A surface crowded with lysines, arginines and acidic residues is a difficult place to bind: every charge that loses its water needs a new partner, and the hydrophobic footholds are scattered. The site on this DUF4440 domain-containing protein from Gammaproteobacteria posed that problem to a series of antibody Fv variants.

Target sequence: MHTSLKKKLVELELYLLKADVRVSVQDLDQLIHDDFLEFGGSGISFGKKEVLKQLPREKCPEFSATAFELRHLSCDVAQLVYRATMKKPGEFITRYSLRSSLWRKSQGRWQMIFHQGTPCEPF

Starting Fv: VH: EVQLVQSGAEVKKPGESLKISCKGSGYTFINFWLGWVRQMPGKGLEWMGDILPYNDETTYSEKFKVQVTISADKSISTAYLQWSSLKASDTAMYYCARYPNEGSPNPEDQSEYWGQGTLVTVSS VL: DIVMTQTPLSLSVTPGQPASISCRSSQSVLFNDGNTRLHWYLQKPGQSPQLLIYKVSNRASGVPDRFSGSGSGTDFTLKISRVEAEDVGVYYCSQDVLLKETFGQGTKVEIK

Here is the predicted structure of the unmutated complex.
Amino acid sequence: MHTSLKKKLVELELYLLKADVRVSVQDLDQLIHDDFLEFGGSGISFGKKEVLKQLPREKCPEFSATAFELRHLSCDVAQLVYRATMKKPGEFITRYSLRSSLWRKSQGRWQMIFHQGTPCEPF
Amino acid sequence: EVQLVQSGAEVKKPGESLKISCKGSGYTFINFWLGWVRQMPGKGLEWMGDILPYNDETTYSEKFKVQVTISADKSISTAYLQWSSLKASDTAMYYCARYPNEGSPNPEDQSEYWGQGTLVTVSS
Amino acid sequence: DIVMTQTPLSLSVTPGQPASISCRSSQSVLFNDGNTRLHWYLQKPGQSPQLLIYKVSNRASGVPDRFSGSGSGTDFTLKISRVEAEDVGVYYCSQDVLLKETFGQGTKVEIK
Repeated sequence: MHTSLKKKLVELELYLLKADVRVSVQDLDQLIHDDFLEFGGSGISFGKKEVLKQLPREKCPEFSATAFELRHLSCDVAQLVYRATMKKPGEFITRYSLRSSLWRKSQGRWQMIFHQGTPCEPF
Repeated sequence: EVQLVQSGAEVKKPGESLKISCKGSGYTFINFWLGWVRQMPGKGLEWMGDILPYNDETTYSEKFKVQVTISADKSISTAYLQWSSLKASDTAMYYCARYPNEGSPNPEDQSEYWGQGTLVTVSS
Repeated sequence: DIVMTQTPLSLSVTPGQPASISCRSSQSVLFNDGNTRLHWYLQKPGQSPQLLIYKVSNRASGVPDRFSGSGSGTDFTLKISRVEAEDVGVYYCSQDVLLKETFGQGTKVEIK
């Protein structure tokens, strides 16, 4: 088992949650694959262009992410699954979700190609 | 300080080409989406499209998709709106606007800024 | 495209009196981050548009507290508690929930 890959992809996943990364179109471009697809918890679907346009327009929420599991799908494709909480600045409500990300290695670089958050009961 | 300065008013005839500009200063030009808005005389605001100068990614309103070209030259921090063949119905005020990055710690990045407008008059 | 419908299209207000403008979207303007991306602009005579209220109820920097926004789902309201002479102009609601933006028709506010 390659525990270093799990550690690396968890670090990249957590890096995308940082405020300074979420306003950097360069950092987002490097971490997000051009074919990126997200199914949002509200039932909307969007790609990389929307990420580059909308993420800088948000105040960064307070995130937590726990219970990471890595699933090797191939030598160049891995899936991270985990539990997340999100609390928007200035709000009392904490939102809970189950998360799935697909990461693809291309030209020596891992980029996220898929993300899905499913709202869930508090854990 | 953040400024968007647009090119001057234009008087044109139908069939002529035109390229108007919006120069951004006081911020990192490539990090922000920049949009174009049309306002026909006596009418409301119409979003035309936008561009991210970092990678020239564009989005167009379906109404304007085949009528104009949005582009940017990041070496001079300038965005463009361009017609290959003007029509009288293109007579309008045209604004550029820089979208905010609300997630930035810099207060000037968190604000929306508009250019002063470019009046385009197309008449025979 | 998401259609934004404003009512009324024109208001004449006595100075010091309240004003209220409605905006209805043809579909949800809630984005994945939990924000409802509904905004209000004012265009004063001869000026570029200026942002007043963003994400339903947040006042932009420098906007007086007599301006307030509210609403949920597809039904939204801008209120001016006491209209002043400087508030004359055309008010627009807008949405930018995804890639494409749309504006309402505008509501012209005049002083009686």

All structures were computed, and every statement about binding came from a predicted assessment of the interface rather than a measurement. Binder residues are marked HC (heavy chain) or LC (light chain), with sequential numbering along each chain; unmarked residues belong to the target. Each step mutated the best design so far, called the reference.

## Step 1: LC 31

LC p.Phe31Leu replaced a CDR-L1 ring that lay against Phe46 and Gln54. It left the Fv an equally good binder in the prediction. Leucine kept only the Gln54 contact, suggesting that the ring's contact with Phe46 was dispensable. The reference stayed.

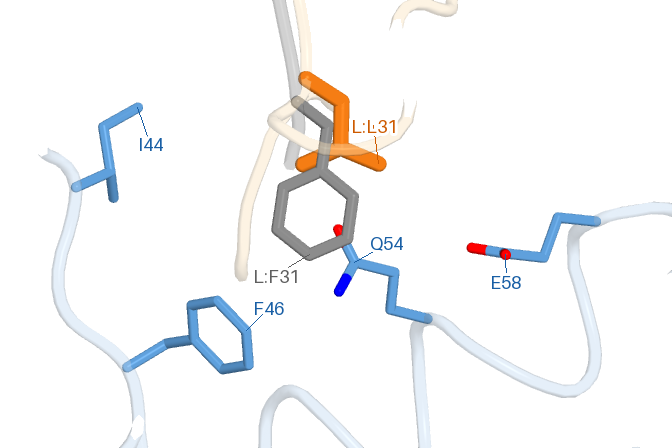
LC p.Phe31Leu, with the old side chain gray, the new one orange, and target Ile44, Phe46, Gln54 and Glu58 blue. Throughout, dashed lines are the polar contacts of just the one model drawn; some don't hold up in repeat predictions, and the text doesn't count them.

## Step 2: LC 31 and 98

LC p.Phe31Gln/p.Leu98Val changed the same ring and a CDR-L3 leucine that touched Ile44 and hydrogen-bonded to Gln54 through its backbone. The computed binding call was a large loss. No reliable complex emerged, so contacts could not explain it, and neither mutation could be blamed alone.

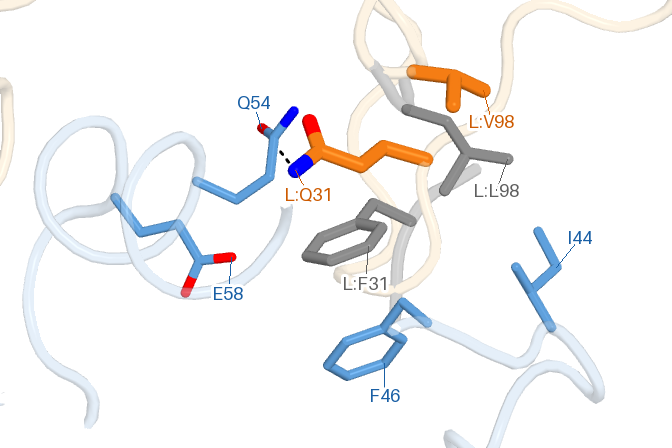
LC p.Phe31Gln/p.Leu98Val with target Ile44, Phe46 and Gln54.

## Step 3: HC 101

HC p.Asn101Gln lengthened a CDR-H3 amide resting on Pro56. There was reason to expect much stronger binding, and this variant became the reference. Glutamine still met Pro56, while HC Asn31 gained hydrogen bonds to the backbones of Val23 and Val25, and CDR-L1 lost its bonds to Lys88. The benefit may have come indirectly, from a shift in how the loops sat.

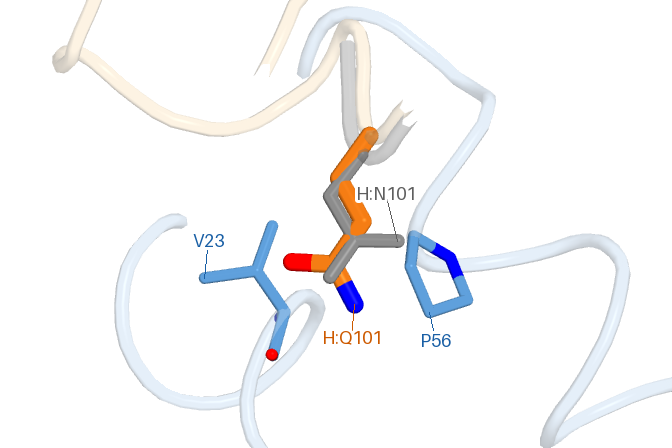
HC p.Asn101Gln with target Val23 and Pro56.

## Step 4: HC 33 and 103

HC p.Trp33Thr/p.Gly103Trp replaced a CDR-H1 tryptophan covering Lys49, Leu52 and Lys53, and a CDR-H3 glycine bonded backbone to backbone with Pro56 and Glu58. Against the reference, predicted affinity fell sharply. The complex could not be modelled with confidence, leaving lost packing and a crowded loop as guesses.

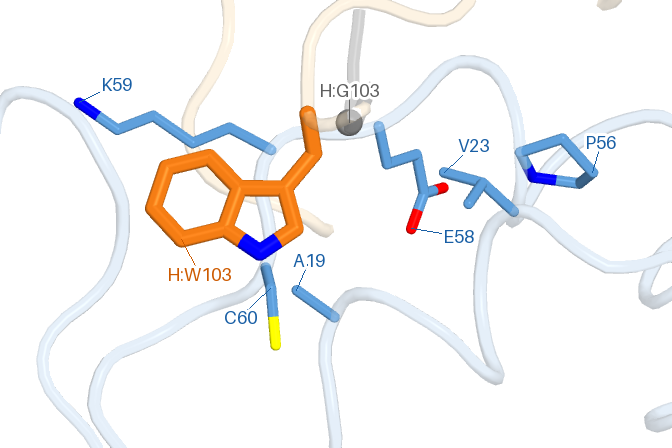
HC p.Gly103Trp with target Pro56, Glu58 and Lys59.

## Step 5: LC 31

LC p.Phe31His put a polar ring in place of the one touching Phe46 and Gln54. This left a predicted binder of about equal strength, and the reference stood. Histidine only grazed Gln54 and Glu58, again implying that close packing here mattered little.

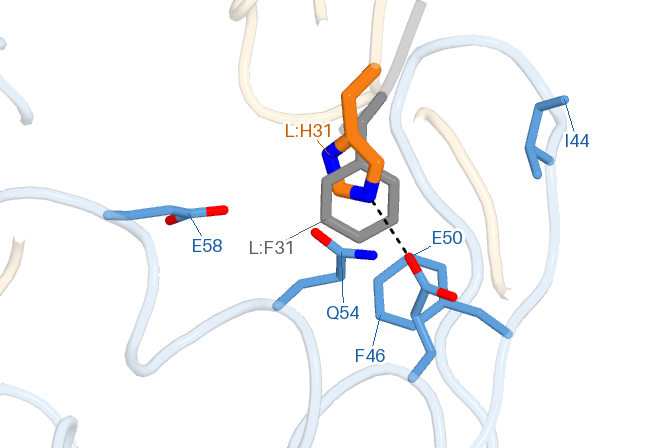
LC p.Phe31His with target Phe46, Gln54 and Glu58.

## Step 6: HC 33 and 54

HC p.Trp33Gln/p.Tyr54Asn exchanged two aromatics for amides: the tryptophan over Lys49, Leu52 and Lys53, and a CDR-H2 tyrosine that lay along Val25 and Gln26 and hydrogen-bonded to Asp29. The modelled call was no change, so neither was kept. HC Gln33 touched Lys53, and HC Asn54 retained Val25 and the Asp29 bond. That bond perhaps mattered more than aromatic bulk.

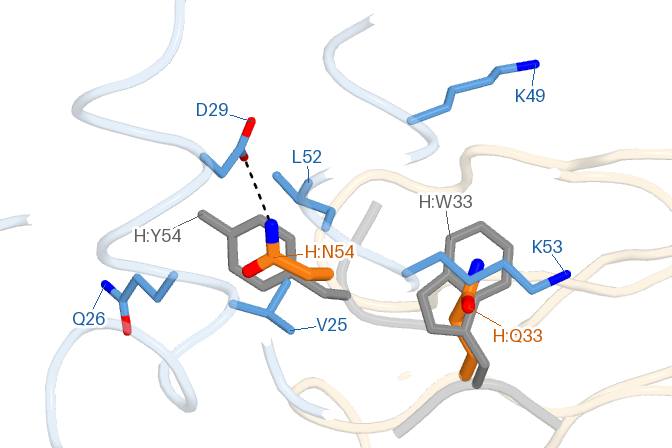
HC p.Trp33Gln/p.Tyr54Asn with target Val25, Asp29 and Lys53.

## Step 7: HC 56 and LC 30

HC p.Asp56Ser/LC p.Leu30Val altered a CDR-H2 aspartate with no persistent target contact and a CDR-L1 leucine that brushed Ser42 and Ile44. Stronger binding was expected, and both mutations entered the reference. Neither new residue held a lasting contact, so the interface offered no clear explanation.

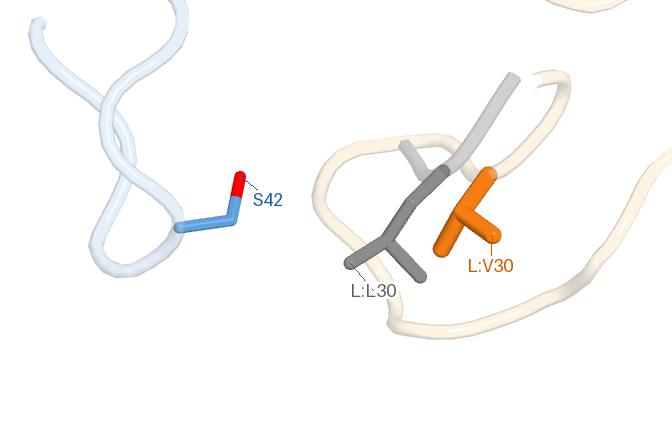
LC p.Leu30Val with target Ser42.

## Step 8: HC 54, LC 31 and 99

HC p.Tyr54Phe/LC p.Phe31Tyr/LC p.Leu99Arg removed the hydroxyl beside Asp29, added one to the ring then touching Ile44 and Gln54, and replaced a CDR-L3 leucine against Lys49 and Glu50. Computed affinity dropped far below the reference. HC Phe54 kept its packing without the Asp29 bond, and LC Tyr31 touched only Gln54. LC Arg99 paired with Glu50 but sat near the positive Lys49. The missing bond or the repulsion could each have contributed.

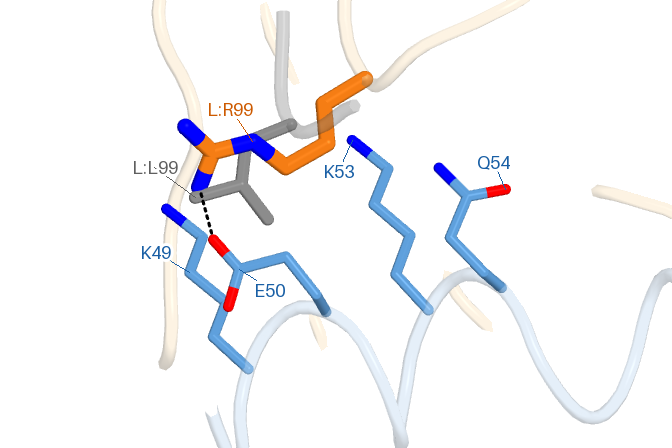
LC p.Leu99Arg with target Lys49, Glu50 and Lys53.

## Step 9: HC 52 and 59, LC 96

HC p.Leu52Met/HC p.Thr59Trp/LC p.Asp96Thr changed a CDR-H2 leucine against Val25 and Leu52, a threonine just reaching Lys49, and a CDR-L3 aspartate salt-bridged to Arg57. Together they left a much weaker predicted binder. HC Met52 kept only Val25, HC Trp59 spread across Lys49, Glu50 and Lys53, and LC Thr96 disengaged. Losing the Arg57 bridge was a plausible cause, though never isolated.

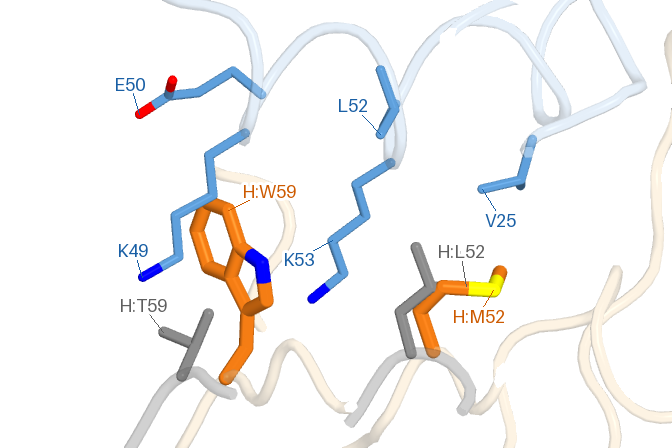
HC p.Leu52Met/p.Thr59Trp with target Val25, Lys49, Leu52 and Lys53.

## Step 10: HC 59

HC p.Thr59Asp placed an acid where threonine had skimmed Lys49. The predicted call was a loss. Aspartate formed salt bridges with Lys49 and Lys53, but CDR-H3 lost packing against Lys53 and Arg57. Those lysines already had acidic partners in HC Glu57 and HC Asp50, so another acid may not have repaid the cost of shedding its water.

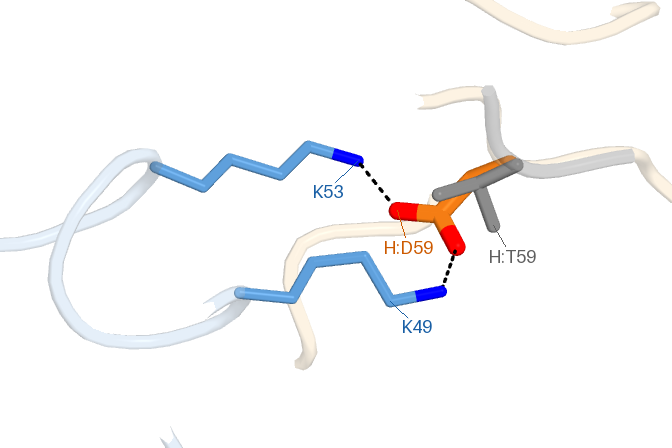
HC p.Thr59Asp with target Lys49 and Lys53.

## Step 11: HC 101 and LC 37

HC p.Gln101Leu/LC p.Arg37Tyr replaced the glutamine on Pro56 and a CDR-L1 arginine that lay against Arg57 despite their shared charge. There was reason to expect far weaker binding. Both new residues kept those neighbours, but HC Asn31 lost its hold on Val23 and Val25. This mirrored step 3 and suggested that glutamine supported those bonds, although the LC mutation may also have hurt.

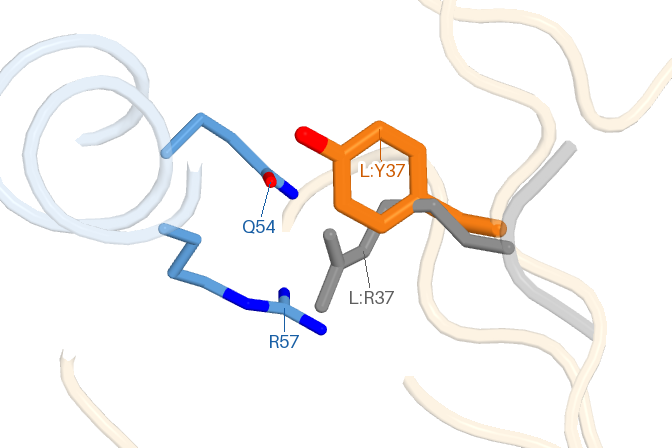
LC p.Arg37Tyr with target Gln54 and Arg57.

## Step 12: HC 33 and 54

HC p.Trp33Asp/p.Tyr54Leu removed the tryptophan on Lys49 and Lys53 and the tyrosine bonded to Asp29. With the reference as baseline, the pair greatly lowered modelled affinity. HC Asp33 scarcely reached the target, HC Leu54 packed without the Asp29 bond, and HC Asn31 lost its hydrogen bonds. The contrast with step 6 pointed tentatively to those polar contacts.

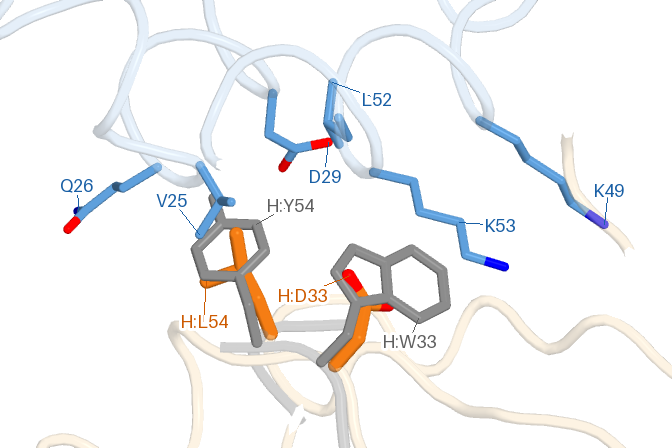
HC p.Trp33Asp/p.Tyr54Leu with target Val25, Asp29, Leu52 and Lys53.

## Step 13: HC 28, LC 32 and 33

HC p.Thr28Asp/LC p.Asn32Asp/LC p.Asp33Tyr changed a CDR-H1 threonine outside the interface, a CDR-L1 asparagine hydrogen-bonded to Gly41 and Ser42, and an aspartate close to the likewise negative Glu58. They left a stronger predicted binder, which became the reference. HC Asp28 made no stable contact, and LC Asp32 kept the hydrogen bonds. LC Tyr33 settled against Gly41, Met86 and Arg95 and hydrogen-bonded to Arg99, while Glu58 gained salt bridges to LC Arg37 and LC Lys55. Added packing and relieved repulsion probably both helped.

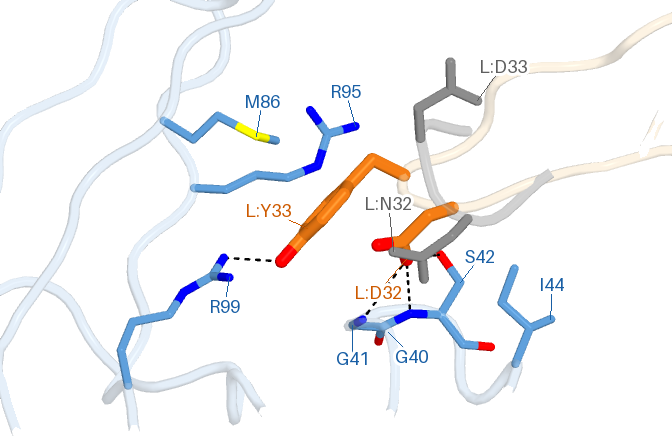
LC p.Asn32Asp/p.Asp33Tyr with target Gly41, Ser42, Met86, Arg95 and Arg99.

## Step 14: HC 54

HC p.Tyr54Lys put a positive charge where tyrosine had met Val25, Gln26 and Asp29. The computed call was a large loss. Lysine touched only Gln26 and formed no salt bridge with Asp29, and the HC Asn31 bonds disappeared. An opposite charge on a flexible chain apparently could not replace a well-placed hydrogen bond.

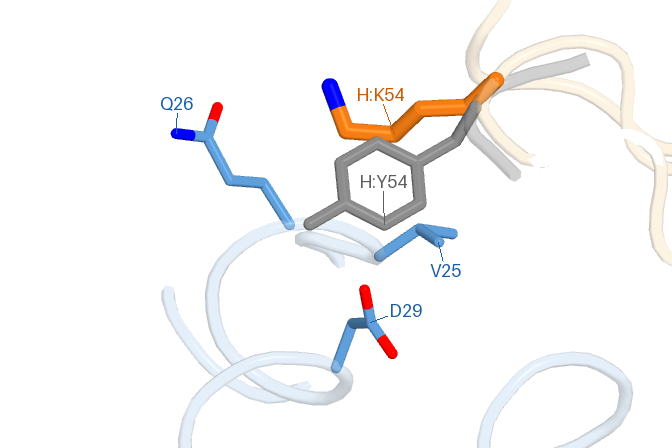
HC p.Tyr54Lys with target Val25, Gln26 and Asp29.

## Step 15: HC 102 and 103

HC p.Glu102Asn/p.Gly103Ala changed two CDR-H3 residues whose backbones bonded to that of Pro56; the glutamate also lay near Glu58 and Lys59. Binding was expected to be neither stronger nor weaker, and the reference was retained. HC Asn102 engaged Arg57 and HC Ala103 touched Pro56. The backbone bonds survived, which likely explained the tolerance.

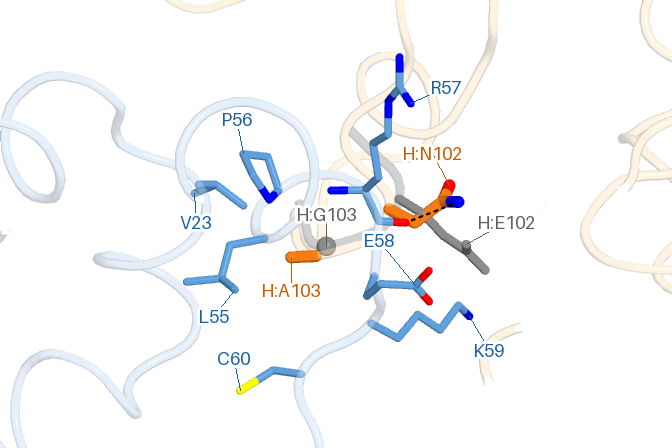
HC p.Glu102Asn/p.Gly103Ala with target Pro56, Arg57 and Glu58.

## Step 16: LC 32

LC p.Asp32Asn restored the starting amide where aspartate sat near Glu38, touched Gly40 and Ile44, and bonded to Gly41 and Ser42. Predicted affinity stayed at baseline, and the reference was unchanged. Asparagine kept Gly40 and the bonds to the target backbone. The gain in step 13 therefore more likely came from LC Tyr33, though HC Asp28 was never tested separately.

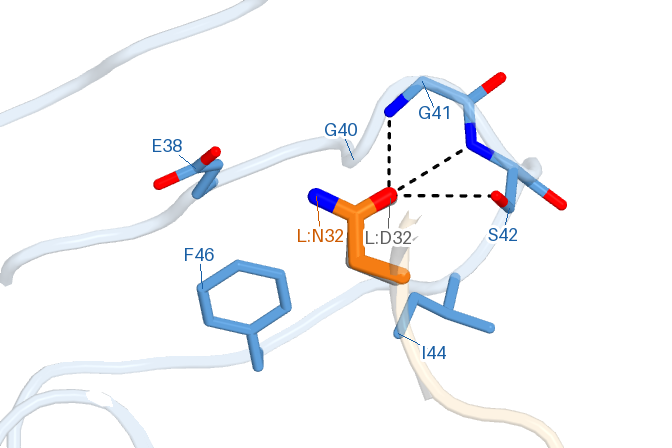
LC p.Asp32Asn with target Glu38, Gly40, Gly41 and Ser42.

## The resulting design

The best design was that of step 13, predicted to bind far more strongly than the start. It carried HC p.Thr28Asp/p.Asp56Ser/p.Asn101Gln and LC p.Leu30Val/p.Asn32Asp/p.Asp33Tyr.

Final Fv: VH: EVQLVQSGAEVKKPGESLKISCKGSGYDFINFWLGWVRQMPGKGLEWMGDILPYNSETTYSEKFKVQVTISADKSISTAYLQWSSLKASDTAMYYCARYPQEGSPNPEDQSEYWGQGTLVTVSS VL: DIVMTQTPLSLSVTPGQPASISCRSSQSVVFDYGNTRLHWYLQKPGQSPQLLIYKVSNRASGVPDRFSGSGSGTDFTLKISRVEAEDVGVYYCSQDVLLKETFGQGTKVEIK

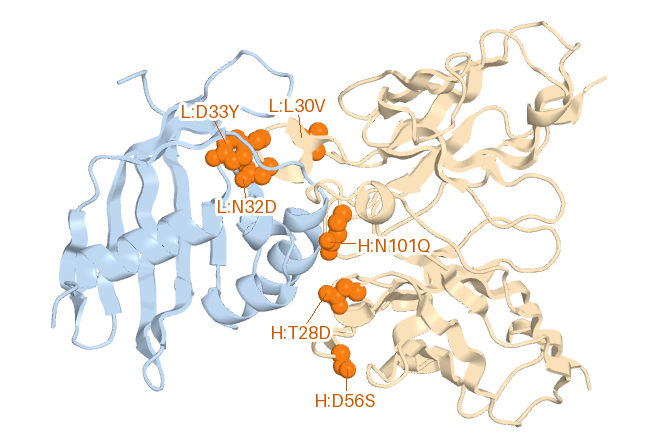
The final complex, with the target pale blue, the binder pale orange and side chains differing from the start as orange spheres.

The predictions favored glutamine at HC 101 beside Pro56, a neutral hydrogen-bond donor at HC 54 facing Asp29, and probably tyrosine at LC 33 reaching Met86, Arg95 and Arg99. The best design also retained acidic partners for the target's basic helix: HC Glu57 for Lys49, HC Asp50 for Lys53, and LC Asp96 and LC Glu101 for Arg57. There was latitude for leucine or histidine at LC 31, asparagine at LC 32, and modest changes at HC 102 and 103 that preserved the backbone bonds.

The predictions disfavored lysine at HC 54 and an extra acid at HC 59. On the less certain evidence of combined mutations, they also disfavored bulk at HC 103, arginine at LC 99 and removal of the LC 96 acid. Overall, they favored preserving well-placed hydrogen bonds over adding charges simply because an opposite charge lay nearby.